Fitting a nanobody to a thioredoxin family protein

How does a binder grip nonpolar side chains that lie among charged ones and exposed loop backbone? It has to cover the greasy surface while leaving the polar groups with partners or access to water. That is the problem at this site on a thioredoxin family protein from the Patescibacteria group. Every structure and every shift in binding described here comes from computation, not measurement.

The target sequence is: MNQPNEGIELLYTRDCQAWPEAYENLKTALQELGITDEPQLVVMDTMDQAEEYNFFASPSIHIDGVDIDPHARRTGKRGLGTGRPYFADGRALVAPAINMIKQALEELYLTPEKSN

The starting nanobody is: EVQLVESGGGLVQPGGSLTLSCAASGFTFSNYHMAWYRQAPGKKRELVAGIANFDYTYYADSVKGRFTISRDNAKNSVYLQMNSLRAEDTAVYYCAAVNALSTTSRDFDYWGQGTLVTVSS

The two are predicted to dock like this:
């Protein structure tokens, strides 16, 4: 039973060719951290979904609704974009690097949540 | 022939402003993500700001709130508005382009020759 913005979500559009690489990187990051929880694969087809999931472009990985890329967390934009670039070291990555995913998992998933 | 030509660099006092421009030719501009990098003497080249071929921008923490990247697809140009300039912003600034239709991670396809920004302290 899964609700939007809970757990580990891989969000993608149907025409995105990069989401399998994002998924493989996510699985590798989970394995390296000993996390056995399964990520949810969520297809973004409508602007209503993009609003509900806080999605702006494919591929994205969210942990409890928070984008793994700190630079993306402050955007108010929502959309059905495909080909989201991950800019790093003179390169444009098509999927987030394993280390980015691991850092986000350590910060957002493995840290005990405060009651709210 | 692909060209990226930066302009707008110069000498400016701390707290001042400059607008950098990058004019692109030789490729379908609207199919490319664009970025500004900078390199100070003796330092590694670093990403300053990026703009996707759709509505998404990225800023390095060191420039966020002071710099604004924008693009004009009709003019095949990308811009960097730099406000509240500091001595540490002194560098050669490079425009770079990467094909947004690529399905694999890749180096930037094209780089300009750079424009020098000097912020006197």
């Amino acid at each position: 039973m899964n609700q939007p913005n809970e757990g580990i979500e891989l969000l993608y559009t149907r025409d995105c060719q990069a989401w399998p690489e994002a998924y493989e990187n996510l699985k590798t990051a989970l394995q390296e951290l000993g996390i056995t929880d399964e990520p949810q694969l969520v297809v973004m087809d409508t602007m209503d979904q993009a609003e509900e999931y806080n999605f702006f472009a494919s591929p994205s990985i969210h942990i409890d609704g928070v984008d793994i890329d700190p630079h993306a967390r402050r955007t108010g934009k929502r959309g059905l974009g495909t080909g989201r670039p991950y800019f790093a070291d003179g390169r444009a990555l098509v999927a987030p690097a394993i280390n980015m995913i691991k850092q986000a998992l350590e910060e957002l998933y493995l840290t005990p949540e405060k009651s709210n | 022939e692909v060209q990226l030509v930066e302009s707008g660099g110069g000498l400016v006092q701390p707290g001042g402003s400059l607008t950098l421009s990058c004019a692109a030719s030789g490729f379908t501009f609207s199919n490319y993500h664009m970025a500004w990098y900078r390199q100070a003497p003796g330092k590694k080249r670093e990403l300053v700001a990026g703009i996707a071929n759709f509505d998404y921008t990225y800023y390095a923490d060191s420039v966020k709130g002071r710099f604004t990247i924008s693009r004009d697809n009709a003019k095949n140009s990308v811009y960097l508005q730099m406000n509240s300039l500091r001595a540490e912003d002194t560098a050669v600034y490079y425009c770079a382009a990467v094909n947004a239709l690529s399905t694999t991670s890749r180096d930037f396809d094209y780089w300009g020759q750079g424009t020098l920004v000097t912020v006197s302290s």

Residues are numbered sequentially along each chain, not by an antibody scheme. Of the binder's three recognition loops, CDR1 and CDR2 begin around target P85 and F87, while CDR3 runs along target G90 to V94. Each round modifies the incumbent, the best design so far.

What do I51V in CDR2 and D107Y in CDR3 do together? Predicted binding is essentially unchanged, and the starting design stays. The shorter valine gives up a faint contact with target F87. The tyrosine rests against target R91, where aspartate made a salt bridge, so packing may make up for the lost charge pair.

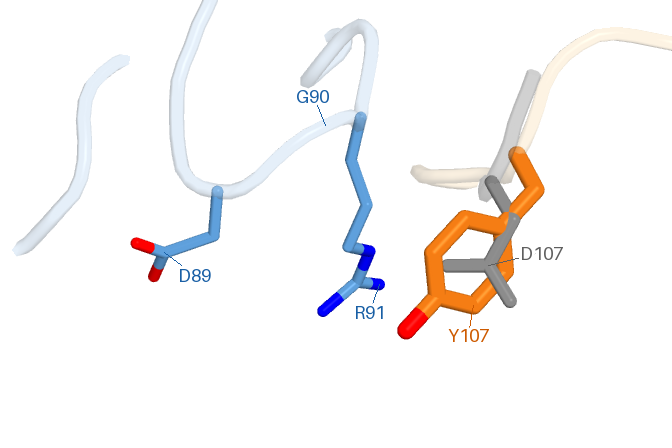
D107Y is shown near target D89, G90 and R91, with the old side chain gray, the new one orange and target residues blue. Only one of the repeated predictions is pictured each time, with dashes for its possible hydrogen bonds; the discussion ignores those that don't recur across predictions.

How about F54I in CDR2 with S105I in CDR3? The pair scores level with the incumbent and is set aside. Binder residue 54 moves from target A57, R84 and P85 to target F56, and residue 105 loses its hydrogen bond to the target V94 backbone. Binder Y56 gains contacts with target D69 and H71, which may compensate.

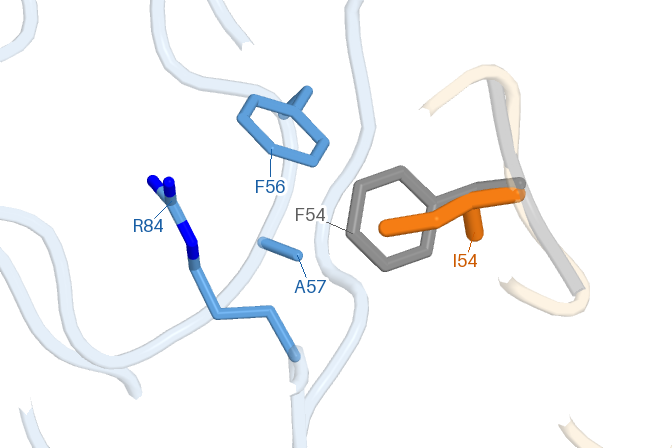
F54I appears with target F56, A57 and R84, the old binder laid onto the new pose.

What comes of Y58Q in CDR2 with V98W and R106D in CDR3? Predicted affinity holds steady, and none is kept. The glutamine still lies against target H71 and F87, but hydrogen bonds to the F87 backbone instead of H71. Both CDR3 replacements preserve their contacts with target A92, although binder D107 loses its salt bridge to target R91.

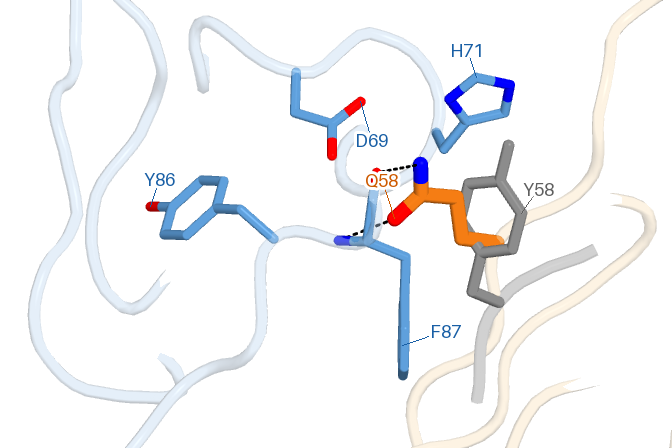
Y58Q is drawn among target D69, H71, Y86 and F87.

Does R106L alone make a difference? It scores about the same, so the incumbent stands. The arginine's backbone hydrogen bonds to that of target A92, whereas the leucine only grazes target R91 and A92. In this setting, neither that bond nor the positive charge seems indispensable.

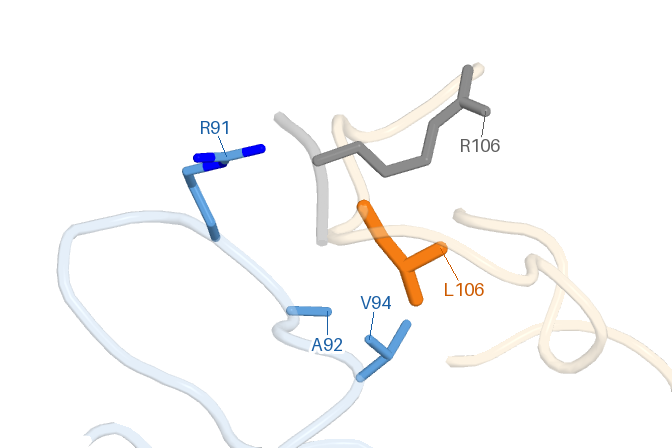
R106L is shown beside target R91, A92 and V94.

What happens with T57E in CDR2? Predicted affinity increases, and this variant becomes the incumbent. Neither the threonine nor the negatively charged glutamate makes lasting contact with the target, so direct contacts do not explain the gain.

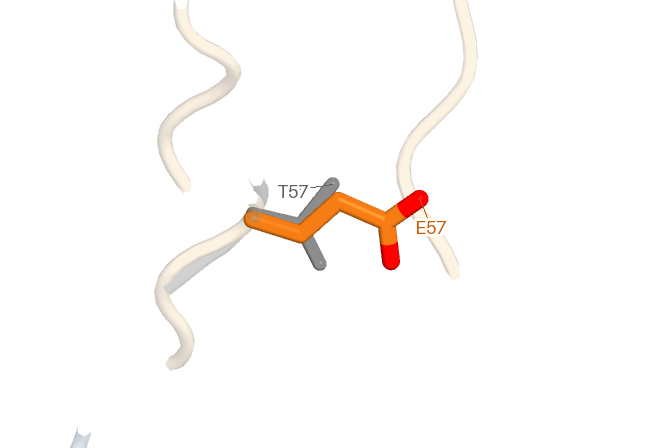
T57E is shown with no target residue near enough to draw.

How does S105E fare? Predicted binding is about the same, and serine stays. The serine hydrogen bonds to target R91 and the V94 backbone. Glutamate gives up those bonds, keeps touching target L93 and forms a salt bridge with R91, apparently an even exchange.

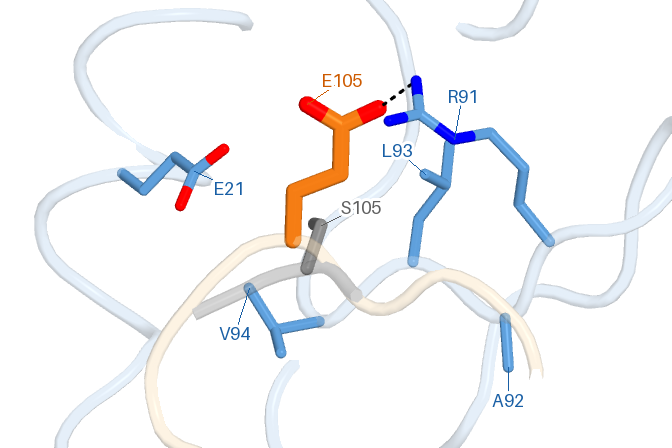
S105E appears with target E21 and R91 through V94.

What if F54I comes with V98Y and S105V? The combination is predicted to destabilize the complex and is dropped. The binder shifts its pose, and residue 54 retains only target F56, losing A57, R84 and P85. Residue 98 leaves target A92, residue 105 loses its hydrogen bonds, and the backbone link from binder R106 to target A92 breaks. The loosening spans both loops and cannot be assigned to one replacement.

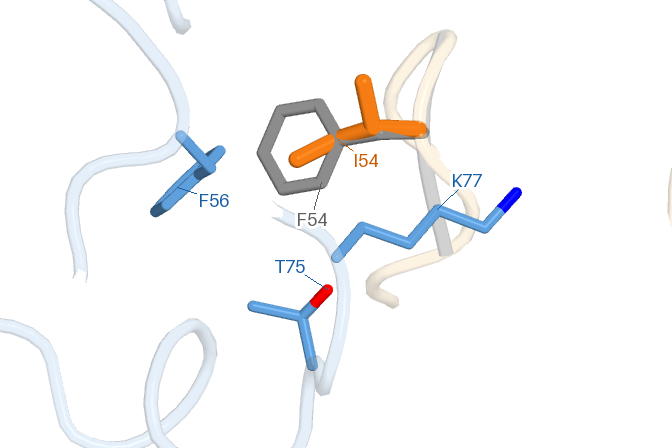
F54I is drawn with target F56, T75 and K77, the old binder overlaid on the new pose.

Where does Y56N in CDR2 with S105G lead? This variant scores below the incumbent and is discarded. Asparagine still touches target F56 and hydrogen bonds to T75, but lacks the tyrosine's contact with P85. Glycine loses the serine's hydrogen bonds, while binder R106 trades its backbone bond with target A92 for a salt bridge to E21. Either the missing ring or a more flexible CDR3 could be responsible.

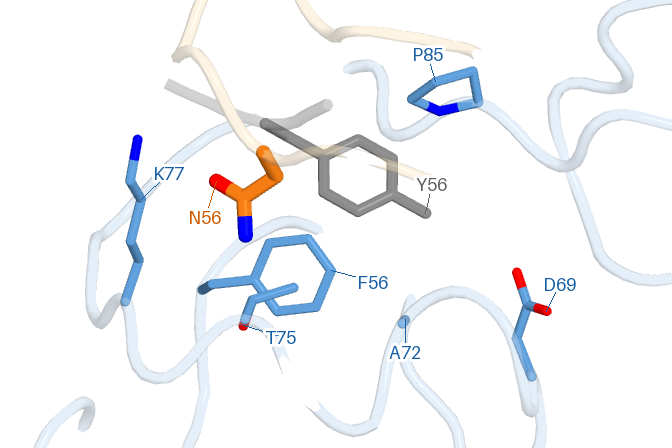
Y56N is shown among target F56, D69, A72, T75, K77 and P85.

What is the effect of T103R, T104Q and S105D, side by side in CDR3? Predicted binding is improved, and all three carry forward. Arginine adds a hydrogen bond to target Q17, which threonine only touched, while residue 104 remains peripheral. Aspartate keeps the contact with target L93 and the bond to the V94 backbone, despite lying near the like-charged target E21. The new Q17 bond may help, but no replacement is tested separately here.

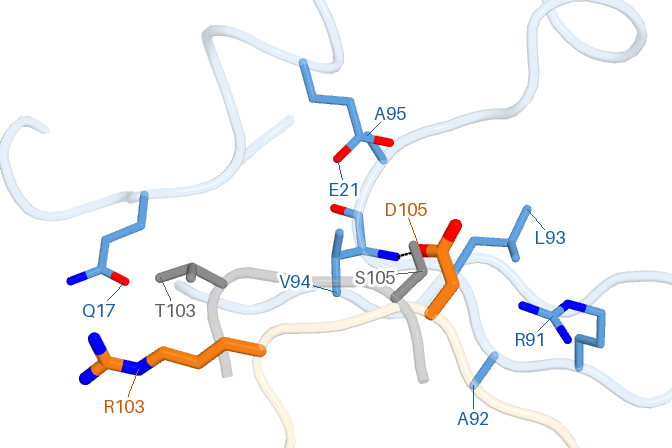
S105D and T103R appear with target Q17, E21 and R91 through A95.

What does A52S in CDR2 bring? The variant is expected to be a stronger binder and takes over as incumbent. Both alanine and serine sit against target P85. The added hydroxyl may fill the space more closely, though the contacts show no new hydrogen bond from it to account for the gain.

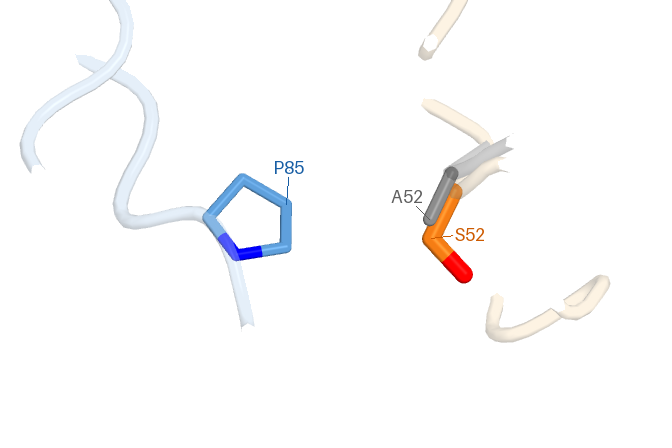
A52S is drawn next to target P85.

How does CDR3 respond to R103Y, Q104L and R106L? Predicted affinity decreases sharply, and the incumbent stays. Tyrosine touches target Q17 without the arginine's hydrogen bond, residue 104 remains marginal, and residue 106 keeps its backbone bond to target A92. CDR2 also loses contacts with target A72 and K77. This stretch may tolerate so much added nonpolar surface poorly, although R106L alone was neutral earlier.

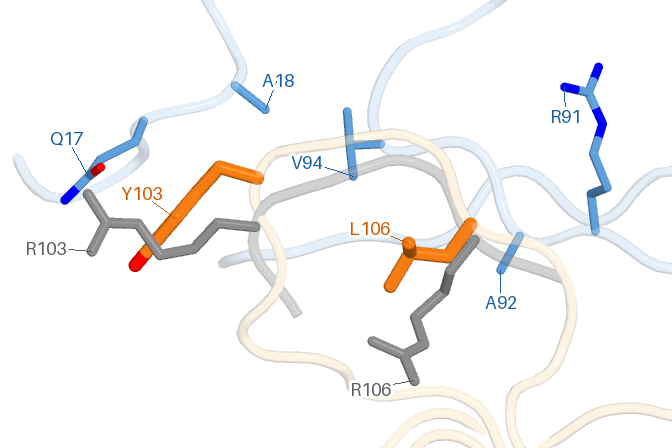
R103Y and R106L are shown with target Q17, A18, R91, A92 and V94.

And D105T by itself? It scores far below the incumbent, so aspartate is retained. Threonine preserves the contact with target L93 and the V94 backbone bond, and removes the like charge near target E21, so the local contacts do not explain the drop. Farther away, binder F54, D55 and Y56 lose interactions with target P85, K77 and A72, respectively, suggesting an effect on how the whole binder sits.

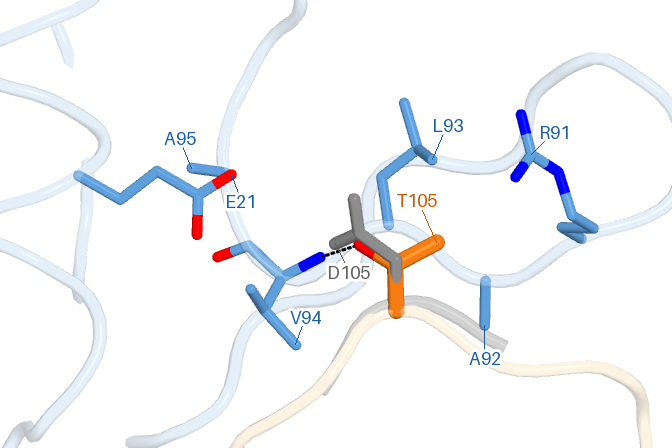
D105T appears beside target E21 and R91 through A95.

What follows from S52T and Y56F in CDR2? Together they are predicted to stabilize the complex, and both enter the incumbent. Threonine stays against target P85 and brings an extra methyl group. Without its hydroxyl, the ring at binder position 56 loses a hydrogen bond to the target A72 backbone, but still contacts target F56, A72 and K77 and adds T75.

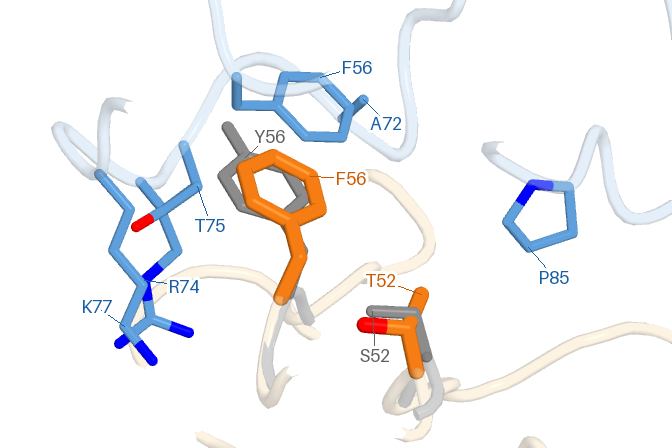
Y56F and S52T are drawn with target F56, A72, R74, T75, K77 and P85.

What does reversing a charge with R106E do? Predicted binding is reduced, and arginine stays. The backbone bond to target A92 survives, while binder H33 loses contact with target F87. Another acid between binder D105 and D107 may be unfavorable. That would fit the earlier tolerance of R106D, which came when residue 105 was still serine.

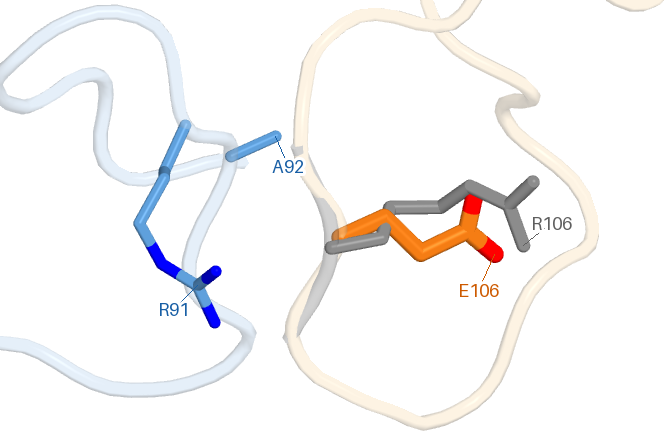
R106E is shown near target R91 and A92.

How do G50Y and F54L in CDR2 work with D105L? This variant is expected to be a much weaker binder and is not kept. It cannot be placed reliably on the target, so its contacts are unknown. In the incumbent, G50 skims target F87, F54 covers target F56, A57 and R84, and D105 bonds to the target V94 backbone. Crowding by tyrosine or loss of the aspartate could contribute.

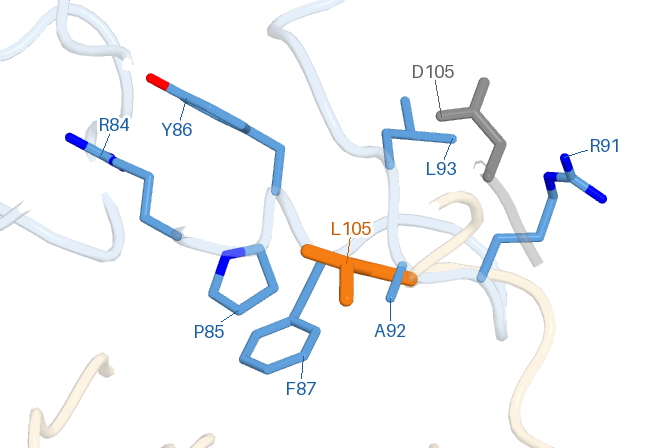
D105L appears with target R84 through F87 and R91 through L93, the variant laid onto the earlier design's pose.

Does Y58L change anything? Predicted affinity is about the same, and tyrosine remains. Leucine keeps contact with target H71, A72 and F87, but loses both the packing and the backbone hydrogen bond at target P85. Nonpolar bulk may supply much of what this position needs, though glutamine was also tolerated in combination.

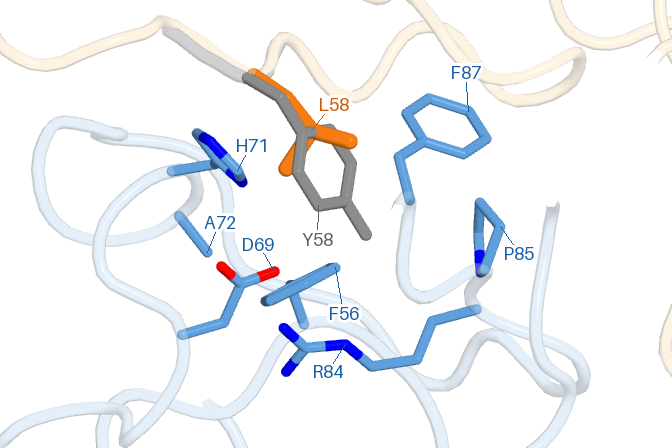
Y58L is drawn among target residues including H71, A72, P85 and F87.

What if F56Y restores the binder's tyrosine? The two versions score alike, so phenylalanine is kept. Tyrosine hydrogen bonds to the backbone of target A72 and R74 but gives up contact with T75. Since either ring serves alongside binder T52, the earlier joint gain probably owes more to S52T.

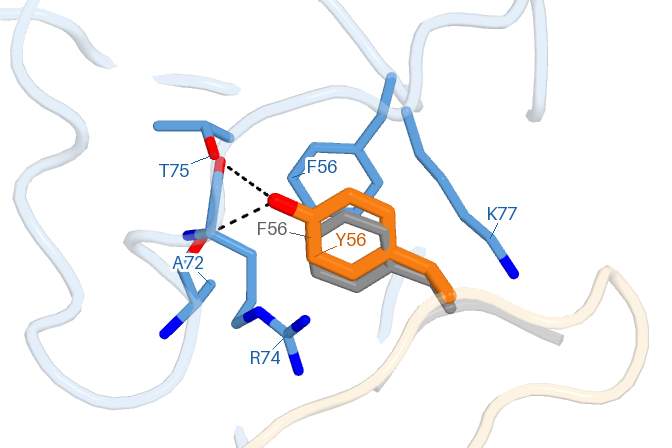
Binder F56Y is shown with target F56, A72, R74, T75 and K77.

What results from T52V, F56E and R106Q? Predicted binding is greatly reduced, and the incumbent stands. Valine touches target F87 as well as P85, and glutamine keeps the backbone bond to target A92. Glutamate hydrogen bonds to target T75 but loses the ring's contact with A72. Placing a charge against target F56 may be costly, although the three effects cannot be separated.

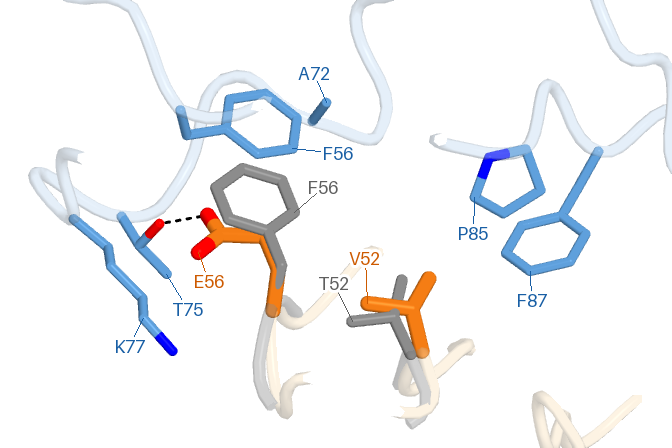
Binder F56E and T52V appear with target F56, A72, T75, K77, P85 and F87.

Which design comes out best? It carries A52T, Y56F, T57E, T103R, T104Q and S105D, scores far above the starting nanobody and has a confidently modelled interface.

Its sequence is: EVQLVESGGGLVQPGGSLTLSCAASGFTFSNYHMAWYRQAPGKKRELVAGITNFDFEYYADSVKGRFTISRDNAKNSVYLQMNSLRAEDTAVYYCAAVNALSRQDRDFDYWGQGTLVTVSS

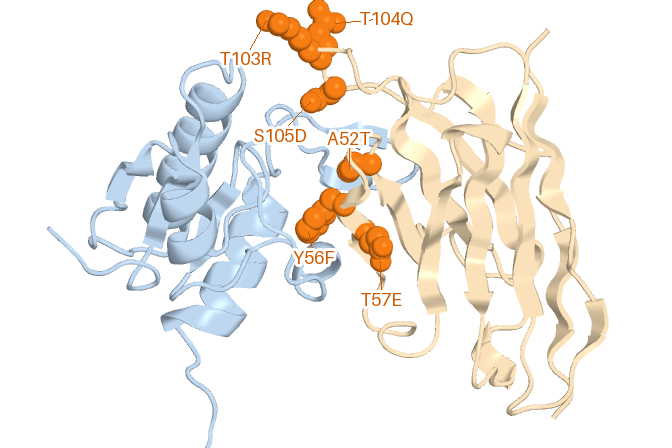
The final complex shows the target in pale blue and the binder in pale orange, with side chains that differ from the start as orange spheres.

What does this target want from a binder? The predictions favor covering target P85, F87 and their surroundings with binder H33, L47, T52, F54 and Y58. Position 52 does best with a small hydroxyl-bearing residue, probably threonine. Position 56 suits either phenylalanine or tyrosine against target F56, A72 and K77, and position 58 accepts tyrosine or leucine. Glutamate is favored at 57 despite having no steady partner.

Along target G90 to V94, the favored design bonds to exposed backbone through binder Y37, D105, R106 and F108, while binder D107 pairs with target R91. Aspartate at 105 is strongly preferred to threonine, in the company of polar R103 and Q104. The predictions argue against glutamate at 106 beside that aspartate. On the less certain evidence of combined replacements, they also discourage removing the ring at 56, adding bulk at 50 and making positions 103 to 106 broadly hydrophobic.